# Side-chain replacements in an antibody Fv against a sigma factor-like protein

The target is a bacterial sigma factor-like helix-turn-helix DNA-binding protein.

Target sequence: HNLELAFEKETRLELFNRALSTLPFLQREAFIFQQEGFSLMEIAELTHESQETIKSRLRYARNHIKSKVGAQL

Starting Fv, with VH and VL each numbered sequentially: VH: QVQLQQSGAEVKKPGESLKISCKGSGYSVPYLTVGWVRQMPGKGLEWMGIIIADISFIRYSPSFQGQVTISADKSISTAYMQWSSLKASDTAMYYCARNKGFYLSDSSGRRHWPFSIWGQGTMVTVSS VL: DIQMTQSPSTLSASVGDRVTITCRASQSISNYLAWYQQKPGKAPKLLIYQASNLQSGVPSRFSGSESGTEFTLTISSLQPDDFATYYCQQYYELPLTFGQGTKLEIK

A model of the two together, with the target as the first chain:
Amino acid sequence: HNLELAFEKETRLELFNRALSTLPFLQREAFIFQQEGFSLMEIAELTHESQETIKSRLRYARNHIKSKVGAQL
Amino acid sequence: QVQLQQSGAEVKKPGESLKISCKGSGYSVPYLTVGWVRQMPGKGLEWMGIIIADISFIRYSPSFQGQVTISADKSISTAYMQWSSLKASDTAMYYCARNKGFYLSDSSGRRHWPFSIWGQGTMVTVSS
Amino acid sequence: DIQMTQSPSTLSASVGDRVTITCRASQSISNYLAWYQQKPGKAPKLLIYQASNLQSGVPSRFSGSESGTEFTLTISSLQPDDFATYYCQQYYELPLTFGQGTKLEIK
Repeated sequence: HNLELAFEKETRLELFNRALSTLPFLQREAFIFQQEGFSLMEIAELTHESQETIKSRLRYARNHIKSKVGAQL
Repeated sequence: QVQLQQSGAEVKKPGESLKISCKGSGYSVPYLTVGWVRQMPGKGLEWMGIIIADISFIRYSPSFQGQVTISADKSISTAYMQWSSLKASDTAMYYCARNKGFYLSDSSGRRHWPFSIWGQGTMVTVSS
Repeated sequence: DIQMTQSPSTLSASVGDRVTITCRASQSISNYLAWYQQKPGKAPKLLIYQASNLQSGVPSRFSGSESGTEFTLTISSLQPDDFATYYCQQYYELPLTFGQGTKLEIK
């Protein structure tokens, strides 16, 4: 639902890019797969992990990014 | 603004190799992802594949699997398409394209992106 | 794979006409459908995303709608600039697929 946040402000896109780059790779990977339209099950298959592990990585990734993008505003 | 600049038109003979490029600029997007679209003369648009450079992920359309190689060099924000041996049937316009956004909400979904940003196209002509 | 069947292949119309172009998906794609406009020698331009949302800068005479697996693009009052080829595209799953295109010609 929140696509508009990224499109409206160049500064927010820059904050997003930096936050994404500071994620541990496995959290970043899961997040990027989800951004590109892969389901939880598909990400689990592609990464050879349990769905619960992927859920955890996605939760931490989203929280990290929201913290960095929101905290700088 | 995010822009995609493609390499120039090519005139080649059958059997020759070719590598065309698609360079992104205006880094307001979070990672390098590029889709490739073919349009044969007088025909419609065909999705060929996608690369997500940051995680080394490549997926080809079944129709193009084994026919071309998609690659990228993230350090210069450039994606490539490569043929090892061109055929006359490879004569077409080749576009690169991508999206412009990202999502922060937990979606239910299987959500890919429409192509909001397109390169200008690279015309490849292969003839004897 | 999801097939997109677009109709008509060619549509002749006059300036001021209301025109409708239809696209059918071979299975449910939710609202993950885009419409593109392409003029000769130019790259396609995104008009509509999520079946009904206008892309920034697209005139309000363009609209999109969905009913089940049927999607429509409507131009409420055709203008000279609208004569072009139109494509639908699903982006619900890979491989991404386009409709065959509809060439909109002046009558």

All structures and binding effects described here are computed predictions, and none has been measured.

## VH V29F and F115Y

With V29F in CDR-H1 and F115Y in CDR-H3, the predicted effect is positive, and this mutant becomes the current lead. VH residue 29 only grazes target N17 as either valine or phenylalanine, and VH residue 115 has no lasting target contact in either form. The contacts do not explain the gain.

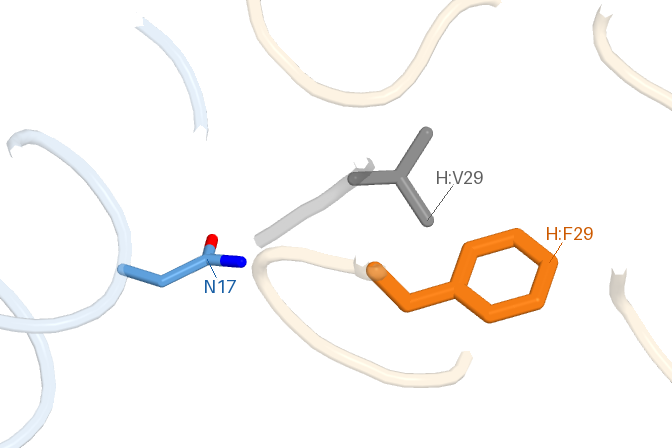
VH V29F beside target N17, with the old side chain in gray, the new one in orange and the target in blue. In every panel, a dashed line is a polar contact in that particular model; only those that persist from model to model count as bonds in the text.

## VH F57M and R59M

The CDR-H2 replacements F57M and R59M are predicted to destabilize the complex relative to the current lead. VH F57 lies against a hydrophobic patch formed by target F33, F38 and L46, whereas M57 reaches only F33. VH M59 picks up target F38, but VH I55 loses target F25 and VH L104 loses target F16. Flexible methionines may cover the patch less well than an aromatic ring.

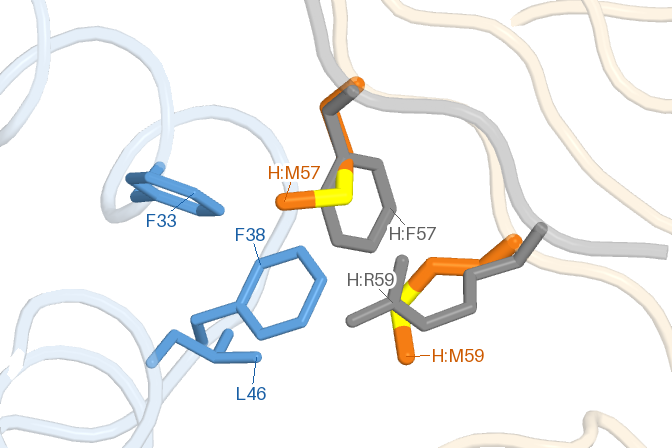
VH F57M and R59M with target F33, F38 and L46.

## VH I52F and R111E

Combining I52F in CDR-H2 with R111E in CDR-H3 gives a far poorer predicted binder. In the current lead, VH I52 rests against target E36, and VH R111 forms a backbone-to-backbone hydrogen bond with target G37. The mutant cannot be placed reliably on the target, so its contacts are unknown. Crowding by the ring and the charge reversal are both possible causes.

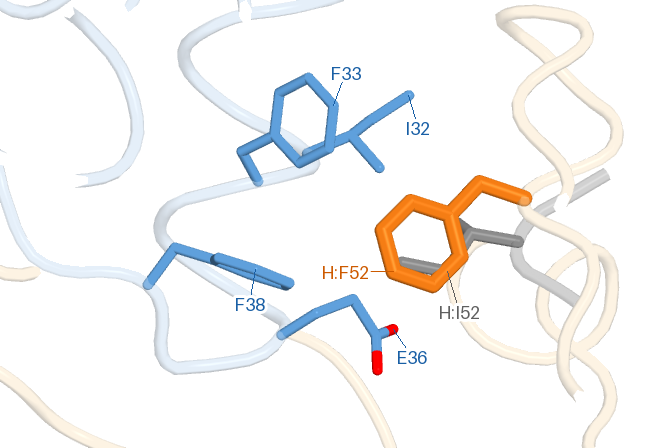
VH I52F with target I32, F33, E36 and F38.

## VH L104Y and H112G

The CDR-H3 mutant with L104Y and H112G ranks about level with the current lead and is not kept. VH L104 contacts target F16 and I65, with a backbone hydrogen bond to R62. The tyrosine instead meets target L3, R62 and K66, hydrogen bonding to K66.

Glycine at VH 112 gives up the histidine's contact with target F38 and its hydrogen bond to the E36 backbone. Since VH Y27, F102 and R111 also find new contacts, gains and losses may cancel.

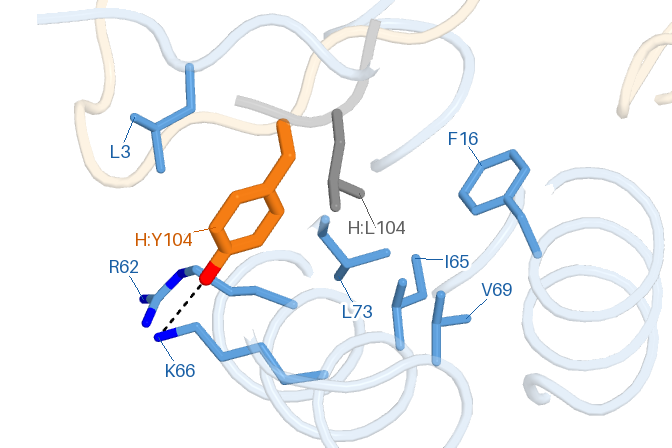
VH L104Y among target residues including L3, F16, R62, I65 and K66.

## VH S28V and H112V

S28V in CDR-H1 together with H112V in CDR-H3 has a strongly negative predicted effect. VH S28 sits against target L13 and makes a backbone hydrogen bond to N17. The mutant docks differently, with VH V28 over at target I32 and E36, while VH V112 keeps none of the histidine's contacts. Because the whole pose changes, the loss cannot be traced to one valine.

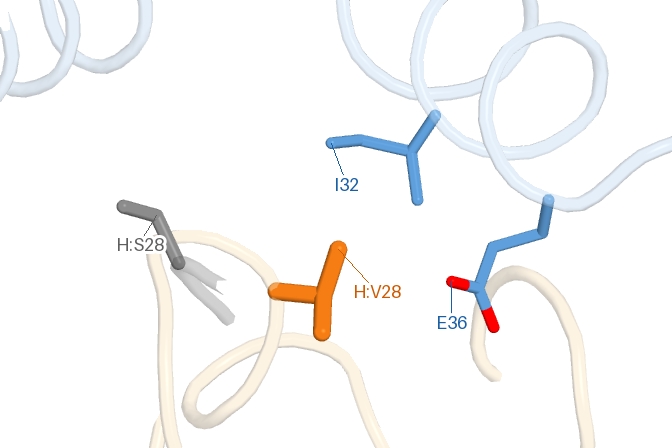
VH S28V with target I32 and E36, the old binder superimposed on the new pose.

## VH P30Y and T33H

With P30Y and T33H, both in CDR-H1, the Fv ranks far worse. VH P30 lies against the hydrophobic target residues F16 and L20, whereas the tyrosine meets polar N17 and R18. VH H33 still hydrogen bonds to target E36 but lacks the threonine's close fit against it, and VH Y31 loses target Q35. Larger side chains seem to suit this stretch poorly, even though VH Y27 gains a hydrogen bond to target E10.

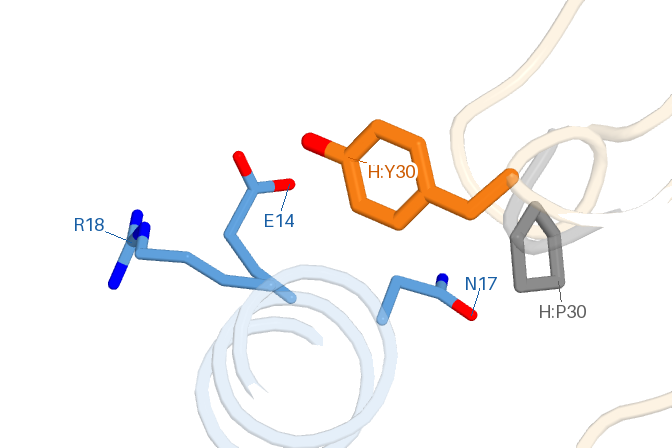
VH P30Y with target E14, N17 and R18, the old binder overlaid on the new pose.

## VH D54E and Y103S

D54E in CDR-H2 and Y103S in CDR-H3 are together predicted to stabilize the complex, and both enter the current lead. VH D54 only brushes target F25 and I32. Glutamate, a methylene longer, settles against target R28 and I32 and forms a salt bridge with R28.

VH residue 103 hydrogen bonds to target Q35 through its backbone, which serine preserves. Nearby, VH H112 gains a hydrogen bond to the target G37 backbone, while VL E93 comes close to the like-charged target E42. The salt bridge is a plausible source of the gain, though neither replacement is tested alone.

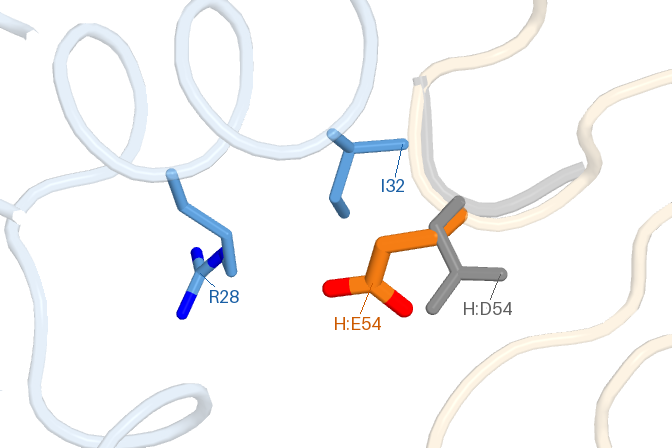
VH D54E with target R28 and I32.

## VH I52A and H112P

The mutant carrying I52A in CDR-H2 and H112P in CDR-H3 is a much poorer predicted binder. VH A52 no longer reaches target E36, and VH P112 loses the histidine's hydrogen bond to target G37. The pose shifts, separating VH Y31 and N99 from target E36 and VH F57 from target L46. A cavity at VH 52, a constrained backbone at VH 112, or both may unsettle the fit around target E36.

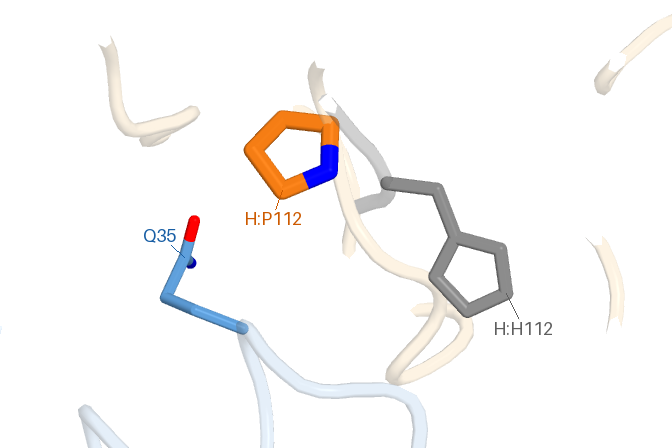
VH H112P near target Q35, the old binder superimposed on the new pose.

## VH K100W and W113Q

With K100W and W113Q in CDR-H3, the mutant ranks better and takes over as the current lead. VH K100 has no persistent target contact, but tryptophan there reaches target L13. VH W113 only skims target Q35, so little contact is lost when glutamine leaves it.

In CDR-H1, VH Y27 gains a hydrogen bond to target E14 and VH S28 gains one to target N17. Covering the leucine and seating CDR-H1 more closely may both contribute.

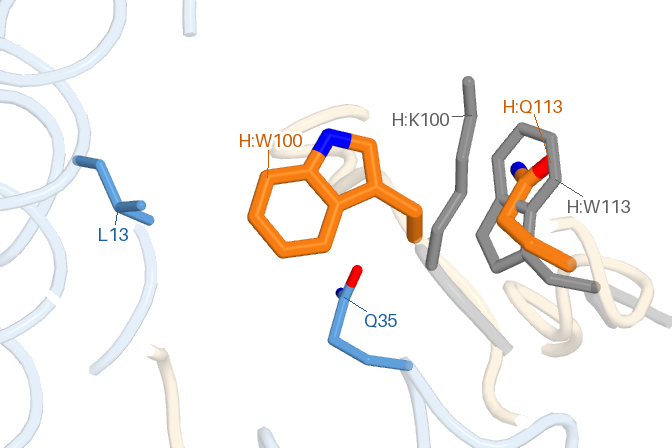
VH K100W and W113Q with target L13 and Q35.

## VH S105D and H112K

S105D and H112K in CDR-H3 leave predicted binding essentially unchanged, so the current lead stays. VH residue 105 remains at the fringe of target R62, and the aspartate forms no salt bridge with it. VH K112 keeps the contact with target G37 and adds a hydrogen bond to its backbone, but VH R110 loses its own bond there. This looks like an even exchange of donors.

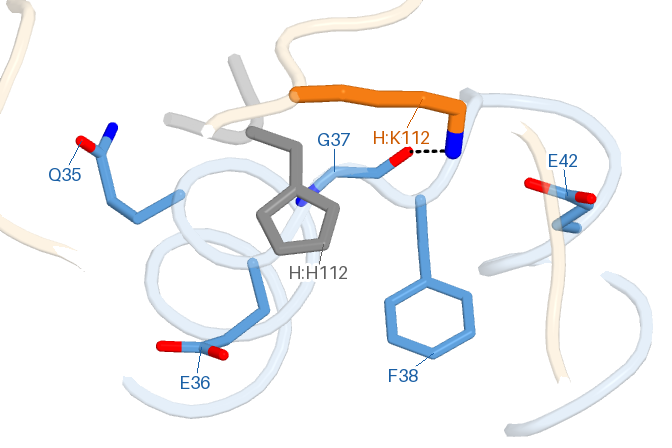
VH H112K with target Q35, E36, G37, F38 and E42.

## VH E54D and L104S

The predicted effect of E54D in CDR-H2 plus L104S in CDR-H3 is negative. VH D54 retains the salt bridge to target R28 but loses the glutamate's snug contact with R28 and I32. VH L104 nestles among target F31, R62, I65 and K66, none of which the small, polar serine holds. Both replacements remove nonpolar contact, which suggests that the charge pair is only part of what these positions supply.

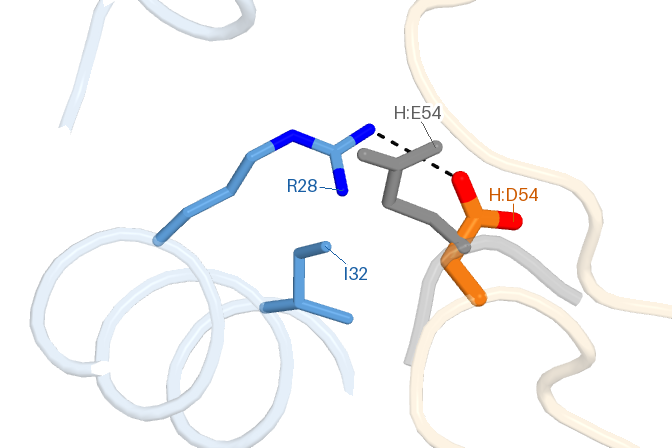
VH E54D with target R28 and I32.

## VH I55Y and G109V

I55Y in CDR-H2 with G109V in CDR-H3 is predicted to destabilize the complex severely. VH I55 fits among target F25, E29, I32 and F33, and the tyrosine loses F33. VH residue 109 has only a glancing contact with target Q34 either way. The hydrogen bonds from VH Y27 to target E14 and from the VH S28 side chain to target N17 also disappear. The ring may be too bulky for its site, though valine could also strain a loop that needs glycine.

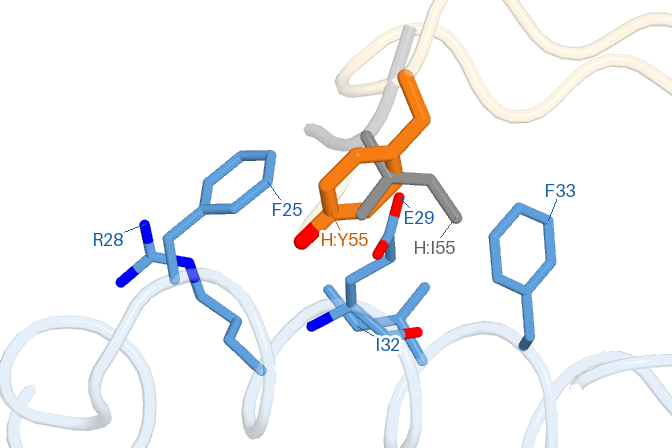
VH I55Y with target F25, R28, E29, I32 and F33.

## VH P30Y and I55H

The pairing of P30Y in CDR-H1 and I55H in CDR-H2 ranks far below the current lead. VH H55 keeps target F25 and E29 but lets go of hydrophobic I32 and F33. VH Y30 trades the proline's contact with target L13 for N17, S21 and R28, hydrogen bonding to N17 and R28, while VH E54 fits less closely against target R28. The new polar contacts apparently do not repay the hydrophobic ones lost.

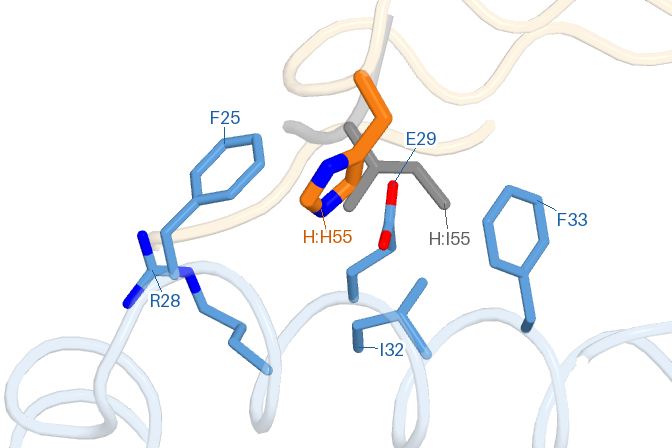
VH I55H with target F25, R28, E29, I32 and F33.

## VH S28V and L104F

S28V in CDR-H1 and L104F in CDR-H3 make a poorer predicted binder. VH S28 contacts target L13 and E14 and hydrogen bonds to N17 through both backbone and side chain. Valine has no hydroxyl and only grazes these residues. VH F104 leaves the leucine's site around target F31 and I65 for F16 and L73. Either the lost hydrogen bonds or the relocated side chain could account for the drop.

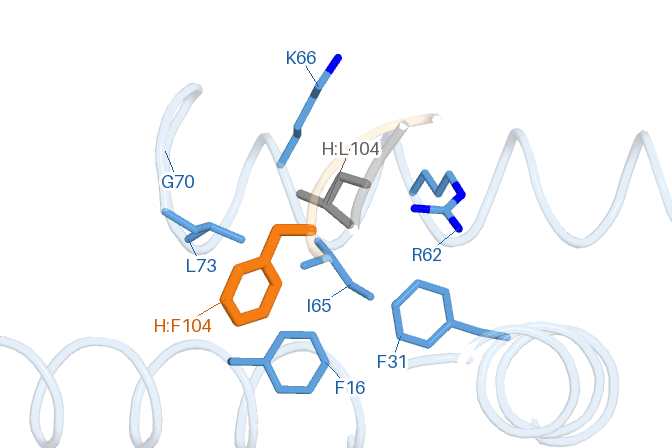
VH L104F among target residues including F16, F31, R62, I65, K66 and L73.

## VH S107D and R110K

The predicted effect of S107D and R110K in CDR-H3 is neutral, and neither is carried forward. VH D107 gains only a faint contact with target Q34. VH R110 touches target S39, hydrogen bonds to the G37 backbone and forms a salt bridge with E42, all of which the lysine loses. However, VL E93 no longer sits near target E42. Relief of that repulsion may offset the loss, or the arginine's contacts may be worth little.

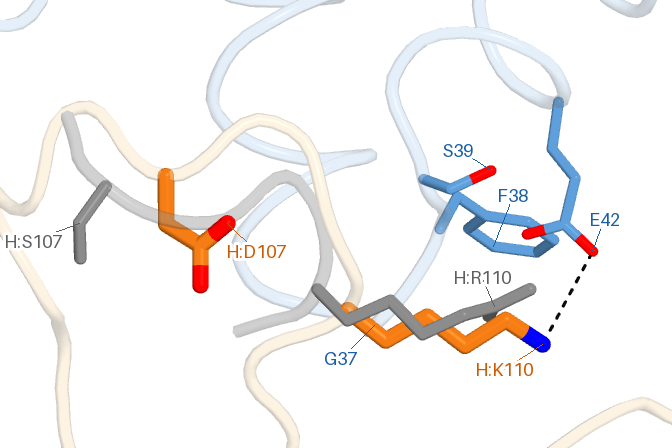
VH R110K and S107D with target G37, F38, S39 and E42.

## VH Y31H and F57M

With Y31H in CDR-H1 and F57M in CDR-H2, the mutant ranks much worse. VH Y31 spans target L20, I32 and E36 and hydrogen bonds to E36, whereas the shorter histidine contacts only N17 and L20. VH M57 holds target F33 and F38 but again misses L46. CDR-H1 also loses hydrogen bonds to target E14 and N17. The original aromatic side chains probably provide reach and surface that their substitutes lack.

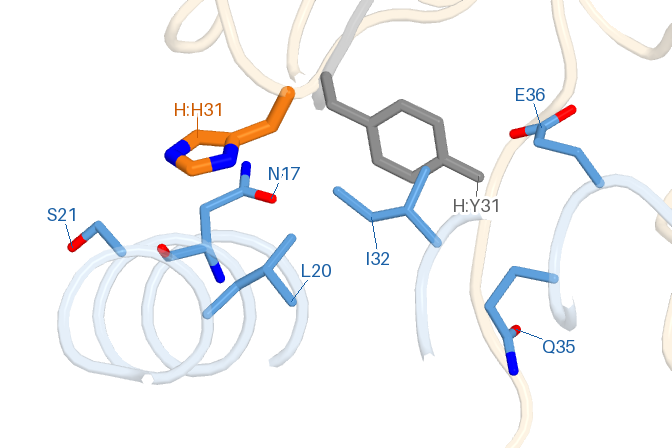
VH Y31H with target N17, L20, S21, I32, Q35 and E36.

## VH I52L and S103R

I52L in CDR-H2 alongside S103R in CDR-H3 is predicted to destabilize the complex greatly. VH L52 keeps target E36 and adds F33, and VH R103 preserves the backbone hydrogen bond to target Q35. Elsewhere, VH S28 loses a hydrogen bond to target N17 and VH L104 loses target K66. These modest changes do not explain so large a drop.

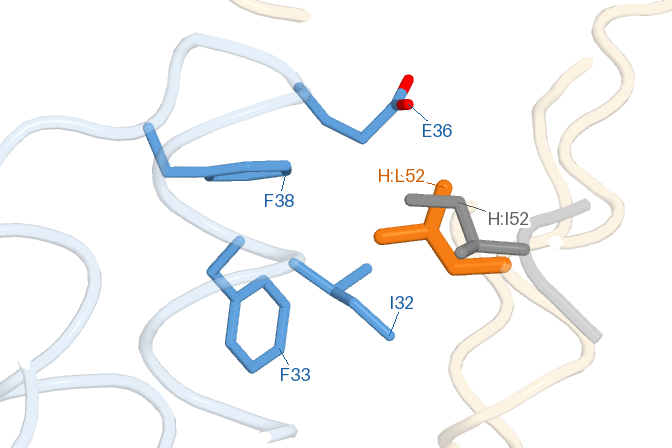
VH I52L with target I32, F33, E36 and F38.

## VH R111H and H112L

The neighboring CDR-H3 replacements R111H and H112L have a negative predicted effect. VH R111 lies along target Q34 and Q35, while the histidine reaches only Q34. VH L112 keeps the contact with target G37, and farther off VH S28 loses a hydrogen bond to target N17. The shorter reach at VH 111 may matter, but its share cannot be separated from the leucine's.

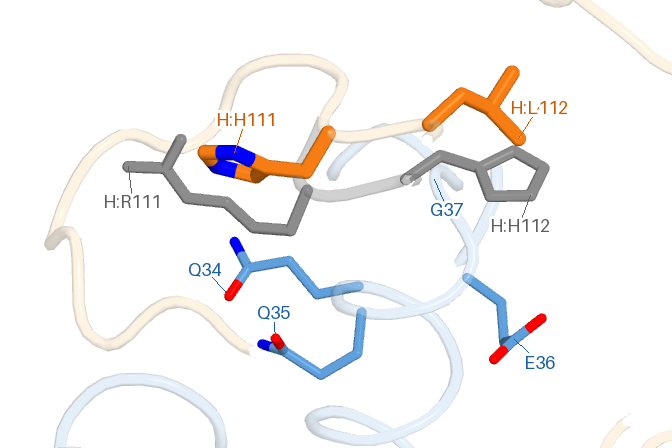
VH R111H and H112L with target Q34, Q35, E36 and G37.

## The final design and what the predictions favor

The best design overall carries VH V29F, D54E, K100W, Y103S, W113Q and F115Y, with VL unchanged. It ranks far better than the starting Fv, and its interface is predicted with confidence.

Final sequence: VH: QVQLQQSGAEVKKPGESLKISCKGSGYSFPYLTVGWVRQMPGKGLEWMGIIIAEISFIRYSPSFQGQVTISADKSISTAYMQWSSLKASDTAMYYCARNWGFSLSDSSGRRHQPYSIWGQGTMVTVSS VL: DIQMTQSPSTLSASVGDRVTITCRASQSISNYLAWYQQKPGKAPKLLIYQASNLQSGVPSRFSGSESGTEFTLTISSLQPDDFATYYCQQYYELPLTFGQGTKLEIK

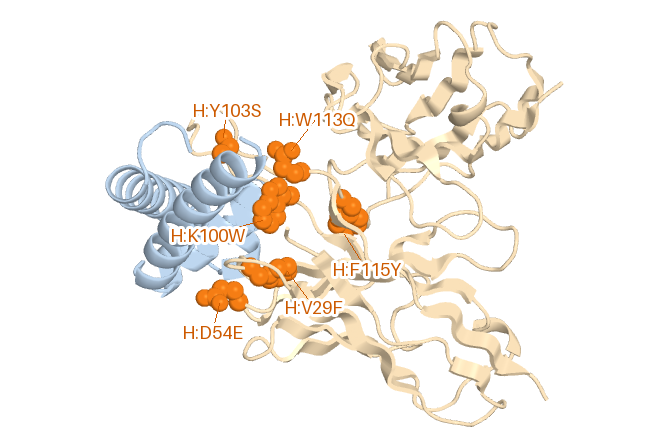
The whole final complex, with the target in pale blue, the binder in pale orange and the side chains that differ from the start as orange spheres.

Every mutant pairs two replacements, so preferences at single positions are inferences. The predictions favor a hydrophobic CDR-H2, with isoleucine at VH 55 against target F25, I32 and F33, and phenylalanine at VH 57 over target F33, F38 and L46. VL L94 adds cover at target F38. They also favor enclosing target E36, with hydrogen bonds from VH Y31, T33 and N99 and with VH I52 alongside.

Around this center, the favored side chains are a glutamate at VH 54 that reaches target R28 and I32, a tryptophan at VH 100 on target L13, and a leucine at VH 104 beside target F31 and I65. CDR-H1 fares best with a small hydrogen-bonding serine at VH 28 facing target N17 and a compact proline at VH 30. Parts of CDR-H3 appear more forgiving: mutants with VH Y104, D105, D107, K110, G112 or K112 hold their rank without improving it.

The predictions argue against replacing VH I52, even with leucine, and against polar rings at VH 55, tyrosine at VH 30, valine at VH 28, histidine at VH 31, methionine at VH 57, and serine or phenylalanine at VH 104. Overall, they favor keeping the close fit around target I32, F33 and E36 while adding contacts at its edges.